A nanobody against a Sulfuricurvum phosphohistidine phosphatase

A methionine on one of the target's helices offers a flexible, greasy side chain at a site otherwise rich in charged residues. The target is a phosphohistidine phosphatase from Sulfuricurvum, and the binder is a nanobody. All structures and outcomes here are computed, not measured.

Target: MHMKTLYLIRHAKSDRNDPSLSDYDRPLNKRGMNDAPLMGSILLKSGIHPDLILSSPALRAKTTAIAIAQALSYPTDSIRYDHALYASDVETILTLIRDVPVSVDTLFVFGHNPEFTECANLIMGGNIDNIPTCGVVAMRLKNDSWESIGENSAELRGFDFPKKHG

Starting nanobody: QVQLQESGGGLVQPGGSLRLSCAASGSIDNILYLGWYRQDPGKGRELVALIDIFGFTDYAGSVKGRFTISRDNAKNTVYLEMSSLKPEDTAVYYCNAIASVNDDGNEYFWGQGTQVTVSS

Co-folded model of the target and the binder:
């Protein structure tokens, strides 16, 4: 039996003060640089290890994914970046997840709001108001199949974020 | 305040190489990212390469495999090794530092720019 667990992770806190930078290049701020390793250490302490990390290639998501991967000893050059996760929507995210190999049991996906909050709520039939920056929504697929992901296809297993830890 | 001093620009033939240097001084303990951007006249600045506080490097697709960013922490200096230069690499190259001013706010520092011209 291969349980399938999905972790939707919103990028850590960022800021934009320079009009010469595009949104794609918007960086993490100091809080985000602190929060990403913190959440990585919490995931490590809980014994959570991804088989695959997918991430938006936007700088803020990429920086978050790398910090968490490093905390979990996941090879950073194994992170898969997909531009479809940048300025995305729920159906695009579901399509990406459906294509994940059957050998993957634990999947991390790094991306953006509002689509990550909307996606989490659709998948688990929930009403989370907002996934905070660097927030982690862990969901177990009811049928243990990535191809089956869709409305009400998973159960919430955890919802964690930096403010819970201090 | 962070001060950035670039050097190493110039004129080079296609296929040639240059090394850009950027020395950072001042309030450098709060730097989160160091990098290089370039700009054509009348256009916005394009990210070329960056290095973050975790040591991760990232590159624009157009320069991957040809450019290498590195950092000397003892000298607070970031380098851009440019090889296999093409005419489309012609631009003003700016050193950039992104530093925190508090937990939520970033401040952006730019060098004055150094011209790179790739022409026969």
């Amino acid at each position: 039996m291969h349980m399938k667990t999905l972790y939707l992770i919103r990028h850590a806190k960022s800021d934009r003060n320079d009009p010469s930078l595009s949104d794609y290049d918007r960086p993490l701020n100091k809080r985000g640089m602190n929060d990403a390793p913190l959440m990585g250490s919490i995931l490590l302490k809980s014994g959570i290890h991804p088989d695959l990390i997918l991430s938006s290639p936007a700088l803020r998501a990429k920086t978050t994914a790398i910090a968490i991967a490093q905390a979990l000893s996941y090879p950073t050059d194994s992170i898969r970046y997909d531009h479809a996760l940048y300025a995305s929507d729920v159906e695009t995210i579901l399509t990406l997840i459906r294509d994940v190999p059957v050998s993957v049991d634990t999947l991390f996906v790094f991306g953006h709001n509002p689509e990550f909050t909307e996606c989490a709520n659709l998948i688990m039939g929930g009403n989370i108001d907002n996934i905070p920056t660097c927030g982690v929504v862990a969901m177990r697929l009811k049928n243990d199949s990535w191809e089956s992901i869709g409305e009400n296809s998973a159960e919430l297993r955890g919802f964690d974020f930096p403010k819970k830890h201090g | 305040q962070v001060q950035l001093q670039e050097s190493g620009g110039g004129l080079v033939q296609p296929g040639g190489s240059l090394r850009l240097s950027c020395a950072a001084s001042g309030s450098i303990d709060n730097i989160l990212y160091l990098g290089w951007y370039r700009q054509d006249p009348g256009k916005g600045r394009e990210l070329v390469a960056l290095i973050d506080i975790f040591g991760f490097t990232d590159y624009a697709g157009s320069v991957k495999g040809r450019f290498t960013i590195s950092r000397d922490n003892a000298k607070n200096t970031v380098y851009l090794e440019m090889s296999s230069l093409k005419p489309e690499d012609t631009a003003v190259y700016y050193c950039n530092a992104i530093a925190s001013v508090n937990d939520d706010g970033n401040e952006y520092f730019w060098g004055q720019g150094t011209q790179v011209t790739v022409s026969s």

Numbering runs sequentially along each chain rather than by an antibody scheme. The nanobody's CDR1 and CDR2 loops initially meet helical target residues, including that methionine, M33, while CDR3 lies mainly along target loops. Every mutation is in the nanobody, and each candidate is compared with the reference, the best design so far.

What do I98K and G105R, both in CDR3, do to the starting design?

Result: They are expected to hurt badly. I98 rests on target P27 and G105 only grazes target D15, but the candidate has no reliable pose. Burying lysine's charge against proline may be costly, though either mutation could be responsible.

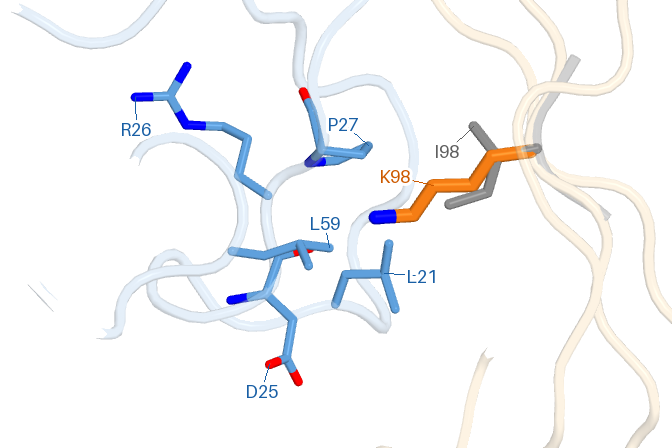
I98K, overlaid on the earlier pose near target L21, P27 and L59, with the old side chain gray, the new one orange and target residues blue. Throughout, dashed lines are the polar contacts of just the one model drawn; the text follows the consensus of the predictions, so the two can differ.

How does Y33K in CDR1 fare alongside D58L in CDR2?

Result: The pair is expected to hurt greatly. Y33 lies against target P27, M33 and L59 and hydrogen-bonds to T63 and the L28 backbone, while binder D58 forms a salt bridge with target K62. With both ring and acid gone, no dependable pose emerges.

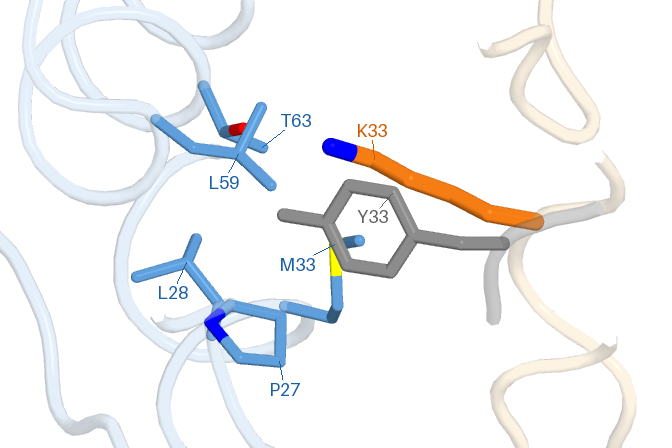
Y33K, overlaid on the earlier pose among target P27, M33, L59 and T63.

What about Y33N with F56Y in CDR2?

Result: Again, the change is expected to hurt severely, and the pose is uncertain. Asparagine can hydrogen-bond but probably covers too little of the nonpolar patch under Y33. The hydroxyl added to F56, which meets target K62 and I66, may also contribute.

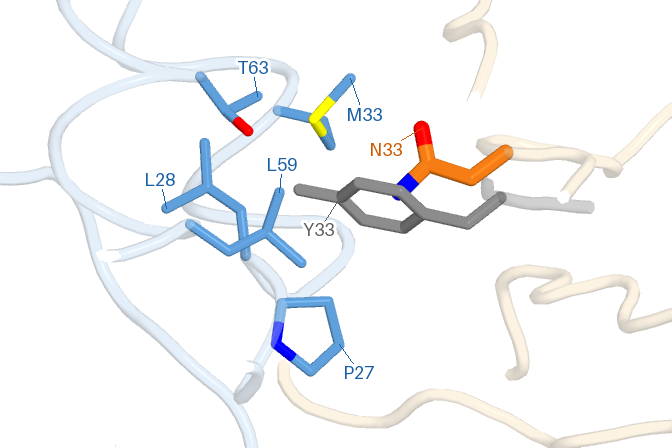
Y33N beside target P27, M33, L59 and T63.

What happens with D58H alone?

Result: It is expected to help, and this candidate becomes the reference. The salt bridge to target K62 disappears, and histidine instead leans on target L59 and T63, while binder L50 loses contact with L59. A ring against this helix seems worth more than an exposed charge pair.

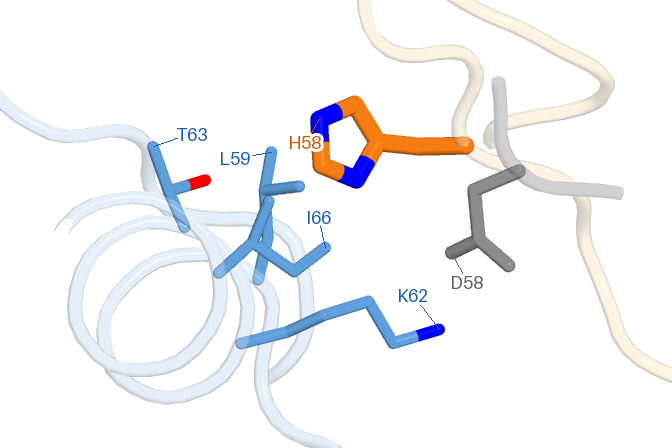
D58H near target L59, K62 and T63.

What does S100D do in CDR3?

Result: It is expected to hurt a great deal. S100 sits against target K30, so an acid looks attractive, yet the candidate cannot be placed with confidence. Perhaps the spot is too tight or too sheltered for a carboxylate.

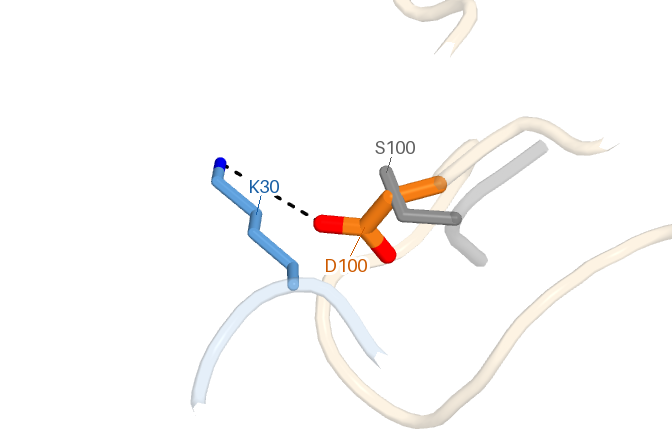
S100D next to target K30.

How do L32V in CDR1 and L50Y in CDR2 work together?

Result: This combination is expected to hurt heavily, leaving no trustworthy pose. L32 touches target N29, K30 and M33, whereas L50 hardly reaches target L59. Valine may be too short or tyrosine too bulky.

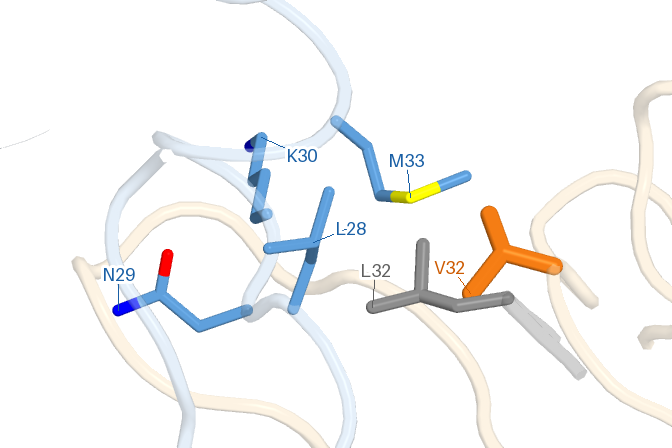
L32V beside target N29, K30 and M33.

What comes of enlarging a CDR2 ring with F54W?

Result: The mutation is expected to help and joins D58H in the reference. Tryptophan keeps phenylalanine's contacts with target M33 and P37 and adds T63 and A67, so its broader face plausibly bridges the two helices better. Binder F56 also gains target T76, while binder L32 loses K30.

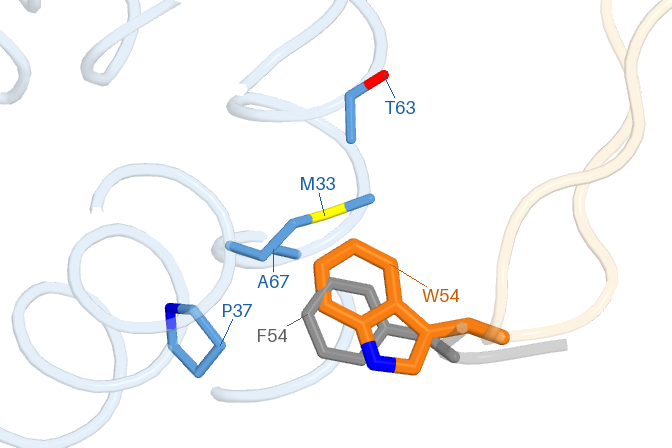
F54W among target M33, P37, T63 and A67.

How does F56Y fare when paired with Y33A?

Result: Together they are expected to hurt sharply. Y56 gains a hydrogen bond to target Q70 and keeps I66, but loses T76. A33 holds no lasting contact with the target. The vacated ring site is the likelier cause, although neither mutation is tested alone.

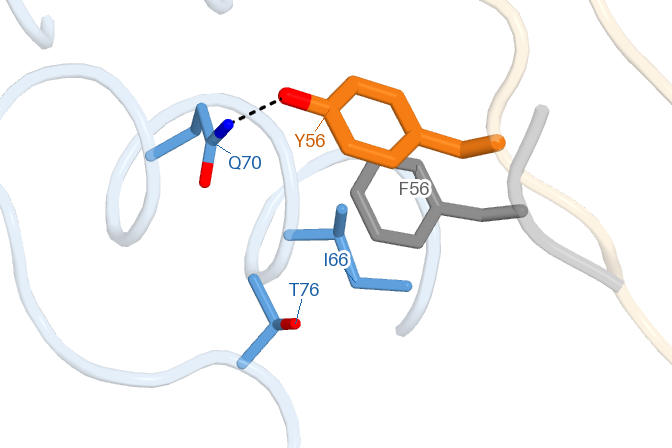
F56Y near target I66, Q70 and T76.

What is the effect of Y108M in CDR3?

Result: It is expected to hurt. In the reference, Y108 hydrogen-bonds to target D15 and lies on L21 and P27. Methionine keeps L21 and picks up D18, but gives up both the bond and the proline. Small gains elsewhere evidently do not compensate.

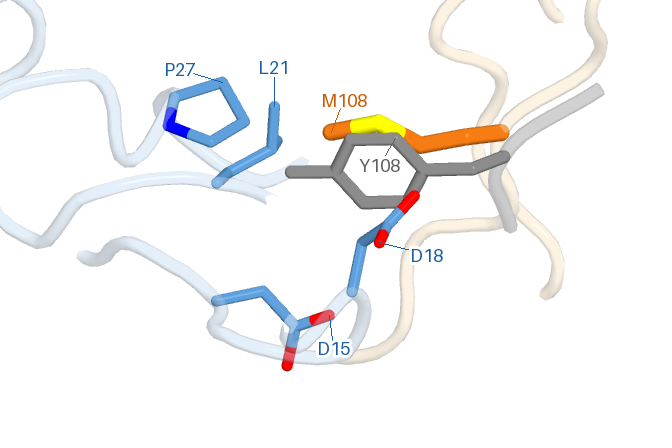
Y108M among target D15, D18, L21 and P27.

What does D52F bring to CDR2?

Result: This one is expected to hurt. D52 only brushes target M33 and T63, whereas phenylalanine settles against T63 and I66. Several neighbors gain contacts, but binder L47 loses target D25 and binder H58 loses L59. The ring may disturb the surrounding fit, though the contacts give no clear explanation.

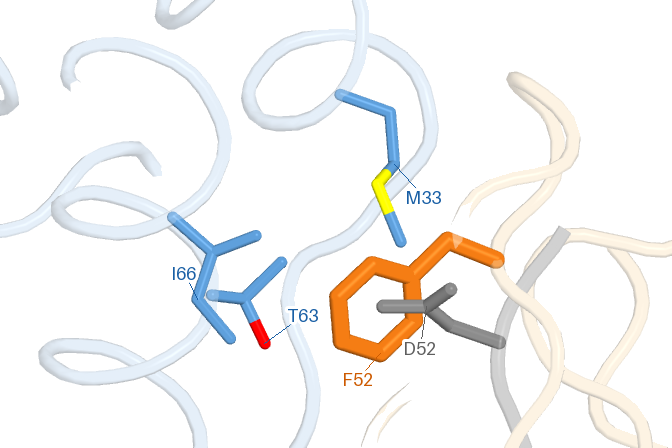
D52F near target M33, T63 and I66.

What follows from Y33F together with G105N?

Result: The pair is expected to help, and both mutations enter the reference. F33 retains target P27, M33 and L59 while giving up both hydrogen bonds, and N105 just skims target R16. Binder L32 regains K30, and binder I53 regains M33. The hydroxyl appears dispensable, but neither mutation can take sole credit.

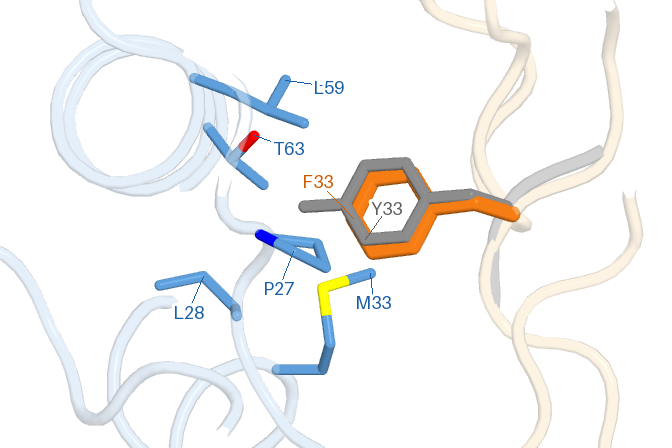
Y33F among target P27, L28, M33, L59 and T63.

How does D104F affect CDR3?

Result: It is expected to hurt. The backbone hydrogen bond to target N29 survives, but the salt bridge with R31 gives way to a ring lying against K13 and R31. Despite new contacts elsewhere, this positively charged corner seems to prefer an acid.

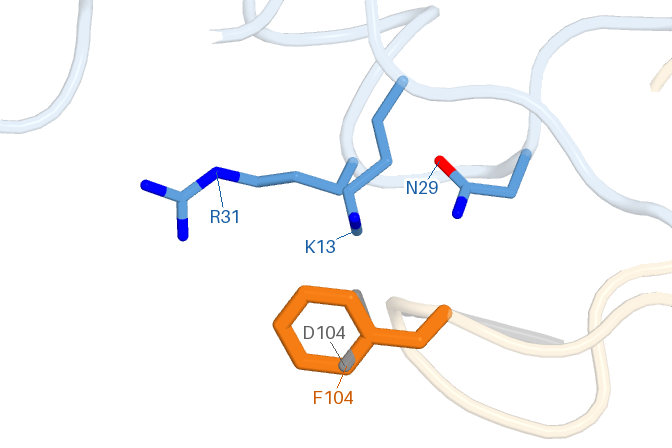
D104F beside target K13, N29 and R31.

What about T57D in CDR2 combined with Y108L?

Result: These are expected to hurt. Position 57 loses its backbone hydrogen bond to target K62, and binder F56 slips off T76. L108, like methionine before it, touches target D18 and L21 but misses D15 and P27. Either mutation could account for the decline.

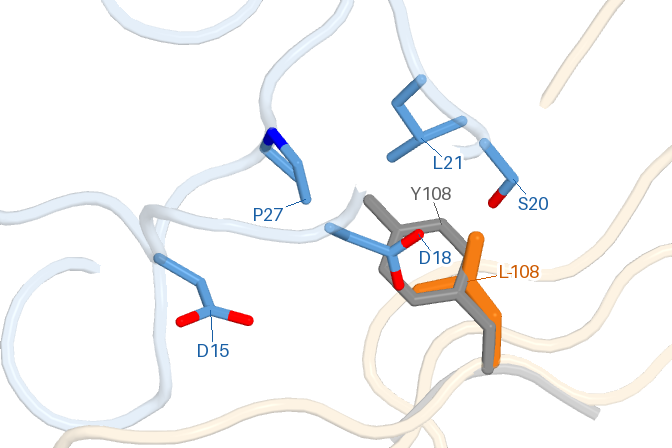
Y108L near target D15, D18, L21 and P27.

What does N106H do in CDR3?

Result: It is expected to hurt markedly, and no convincing pose remains. N106 fits against target D15 and N29 and hydrogen-bonds to the L28 backbone. A larger, rigid ring probably cannot reproduce that geometry.

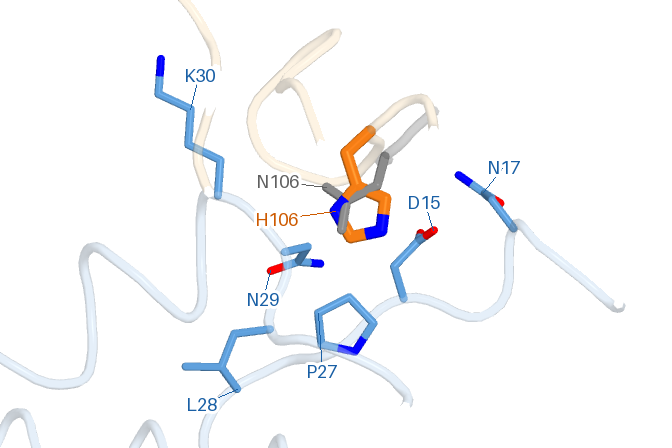
N106H among target D15, L28 and N29.

How does W54M compare with the reference?

Result: It is expected to hurt substantially. Methionine keeps target M33 and A67 but loses P37 and T63, while binder I53 leaves M33 and binder F56 leaves T76. New framework hydrogen bonds do not rescue it. Set beside phenylalanine and tryptophan, this suggests that ring area matters beyond hydrophobicity alone.

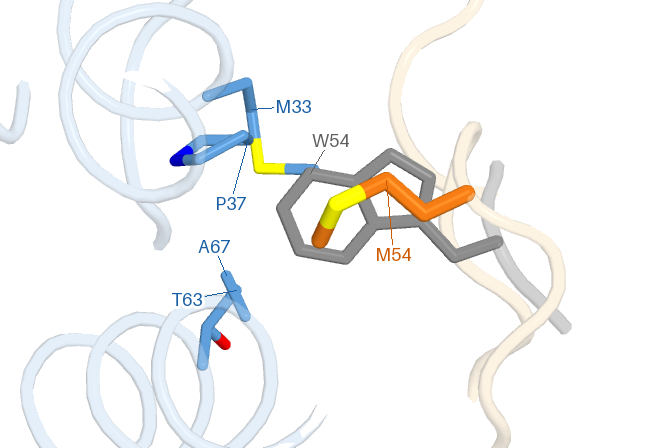
W54M among target M33, P37, T63 and A67.

What happens when CDR3 takes D103E and N105Y?

Result: The two are expected to hurt considerably. E103 gains a salt bridge to target R31 and keeps the backbone hydrogen bond there, but loses the one to K30. Y105 makes only glancing contact with target D15 and N17. The loop may sit less well, but the contacts do not explain so large a drop.

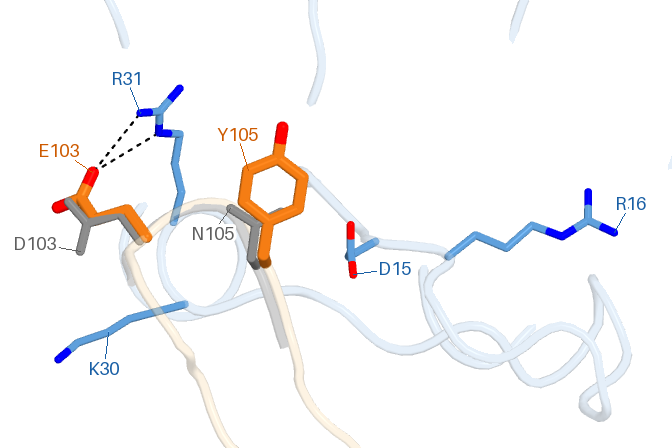
D103E and N105Y near target D15, R16, K30 and R31.

What is the outcome of F33L with H58W?

Result: They are expected to hurt a lot, with no reliable pose found. F33 covers target P27, M33 and L59, and H58 now hydrogen-bonds to target D25 while touching L59. Leucine may underfill one site, or tryptophan may crowd the other.

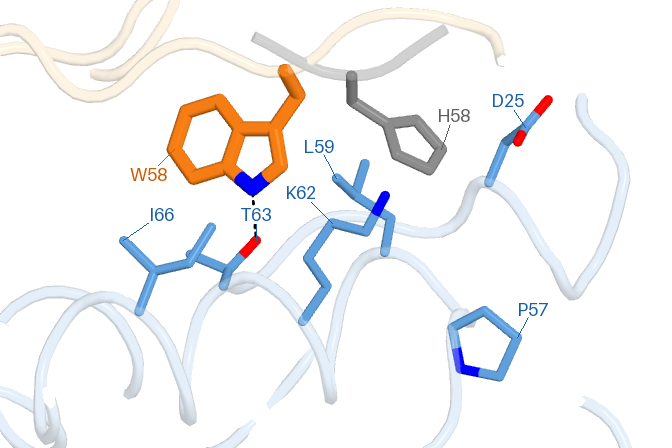
H58W near target D25, L59, K62 and T63.

The best design carries Y33F, F54W, D58H and G105N. It is predicted to bind far better than the starting nanobody, with a confidently modelled interface.

Final nanobody: QVQLQESGGGLVQPGGSLRLSCAASGSIDNILFLGWYRQDPGKGRELVALIDIWGFTHYAGSVKGRFTISRDNAKNTVYLEMSSLKPEDTAVYYCNAIASVNDDNNEYFWGQGTQVTVSS

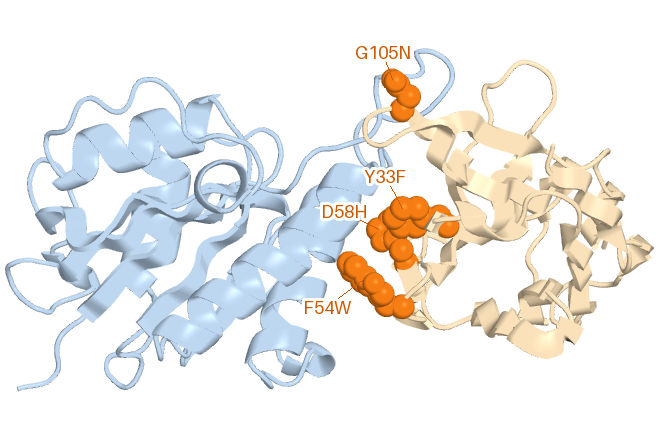
The final complex, with the target pale blue, the nanobody pale orange and side chains that differ from the start shown as orange spheres.

Against this target's helices, the predictions favor aromatic side chains. Binder W54 spans target M33, P37, T63 and A67, and H58 does better than aspartate beside target L59. Binder position 33 appears to want a ring over target P27, M33 and L59, although every substitution there comes with a second mutation. The same caveat applies to keeping binder L32, F56 and I98.

Along the target's loops, the predictions favor precise polar fits: a small serine at binder position 100 by target K30, an acid at 104 for R31, asparagine at 106 for the L28 backbone, and tyrosine at 108 for D15 and P27.

They argue against trading the rings at 33, 54 or 108 for nonaromatic side chains, adding phenylalanine at 52 or 104, or placing an acid merely because a target lysine is near.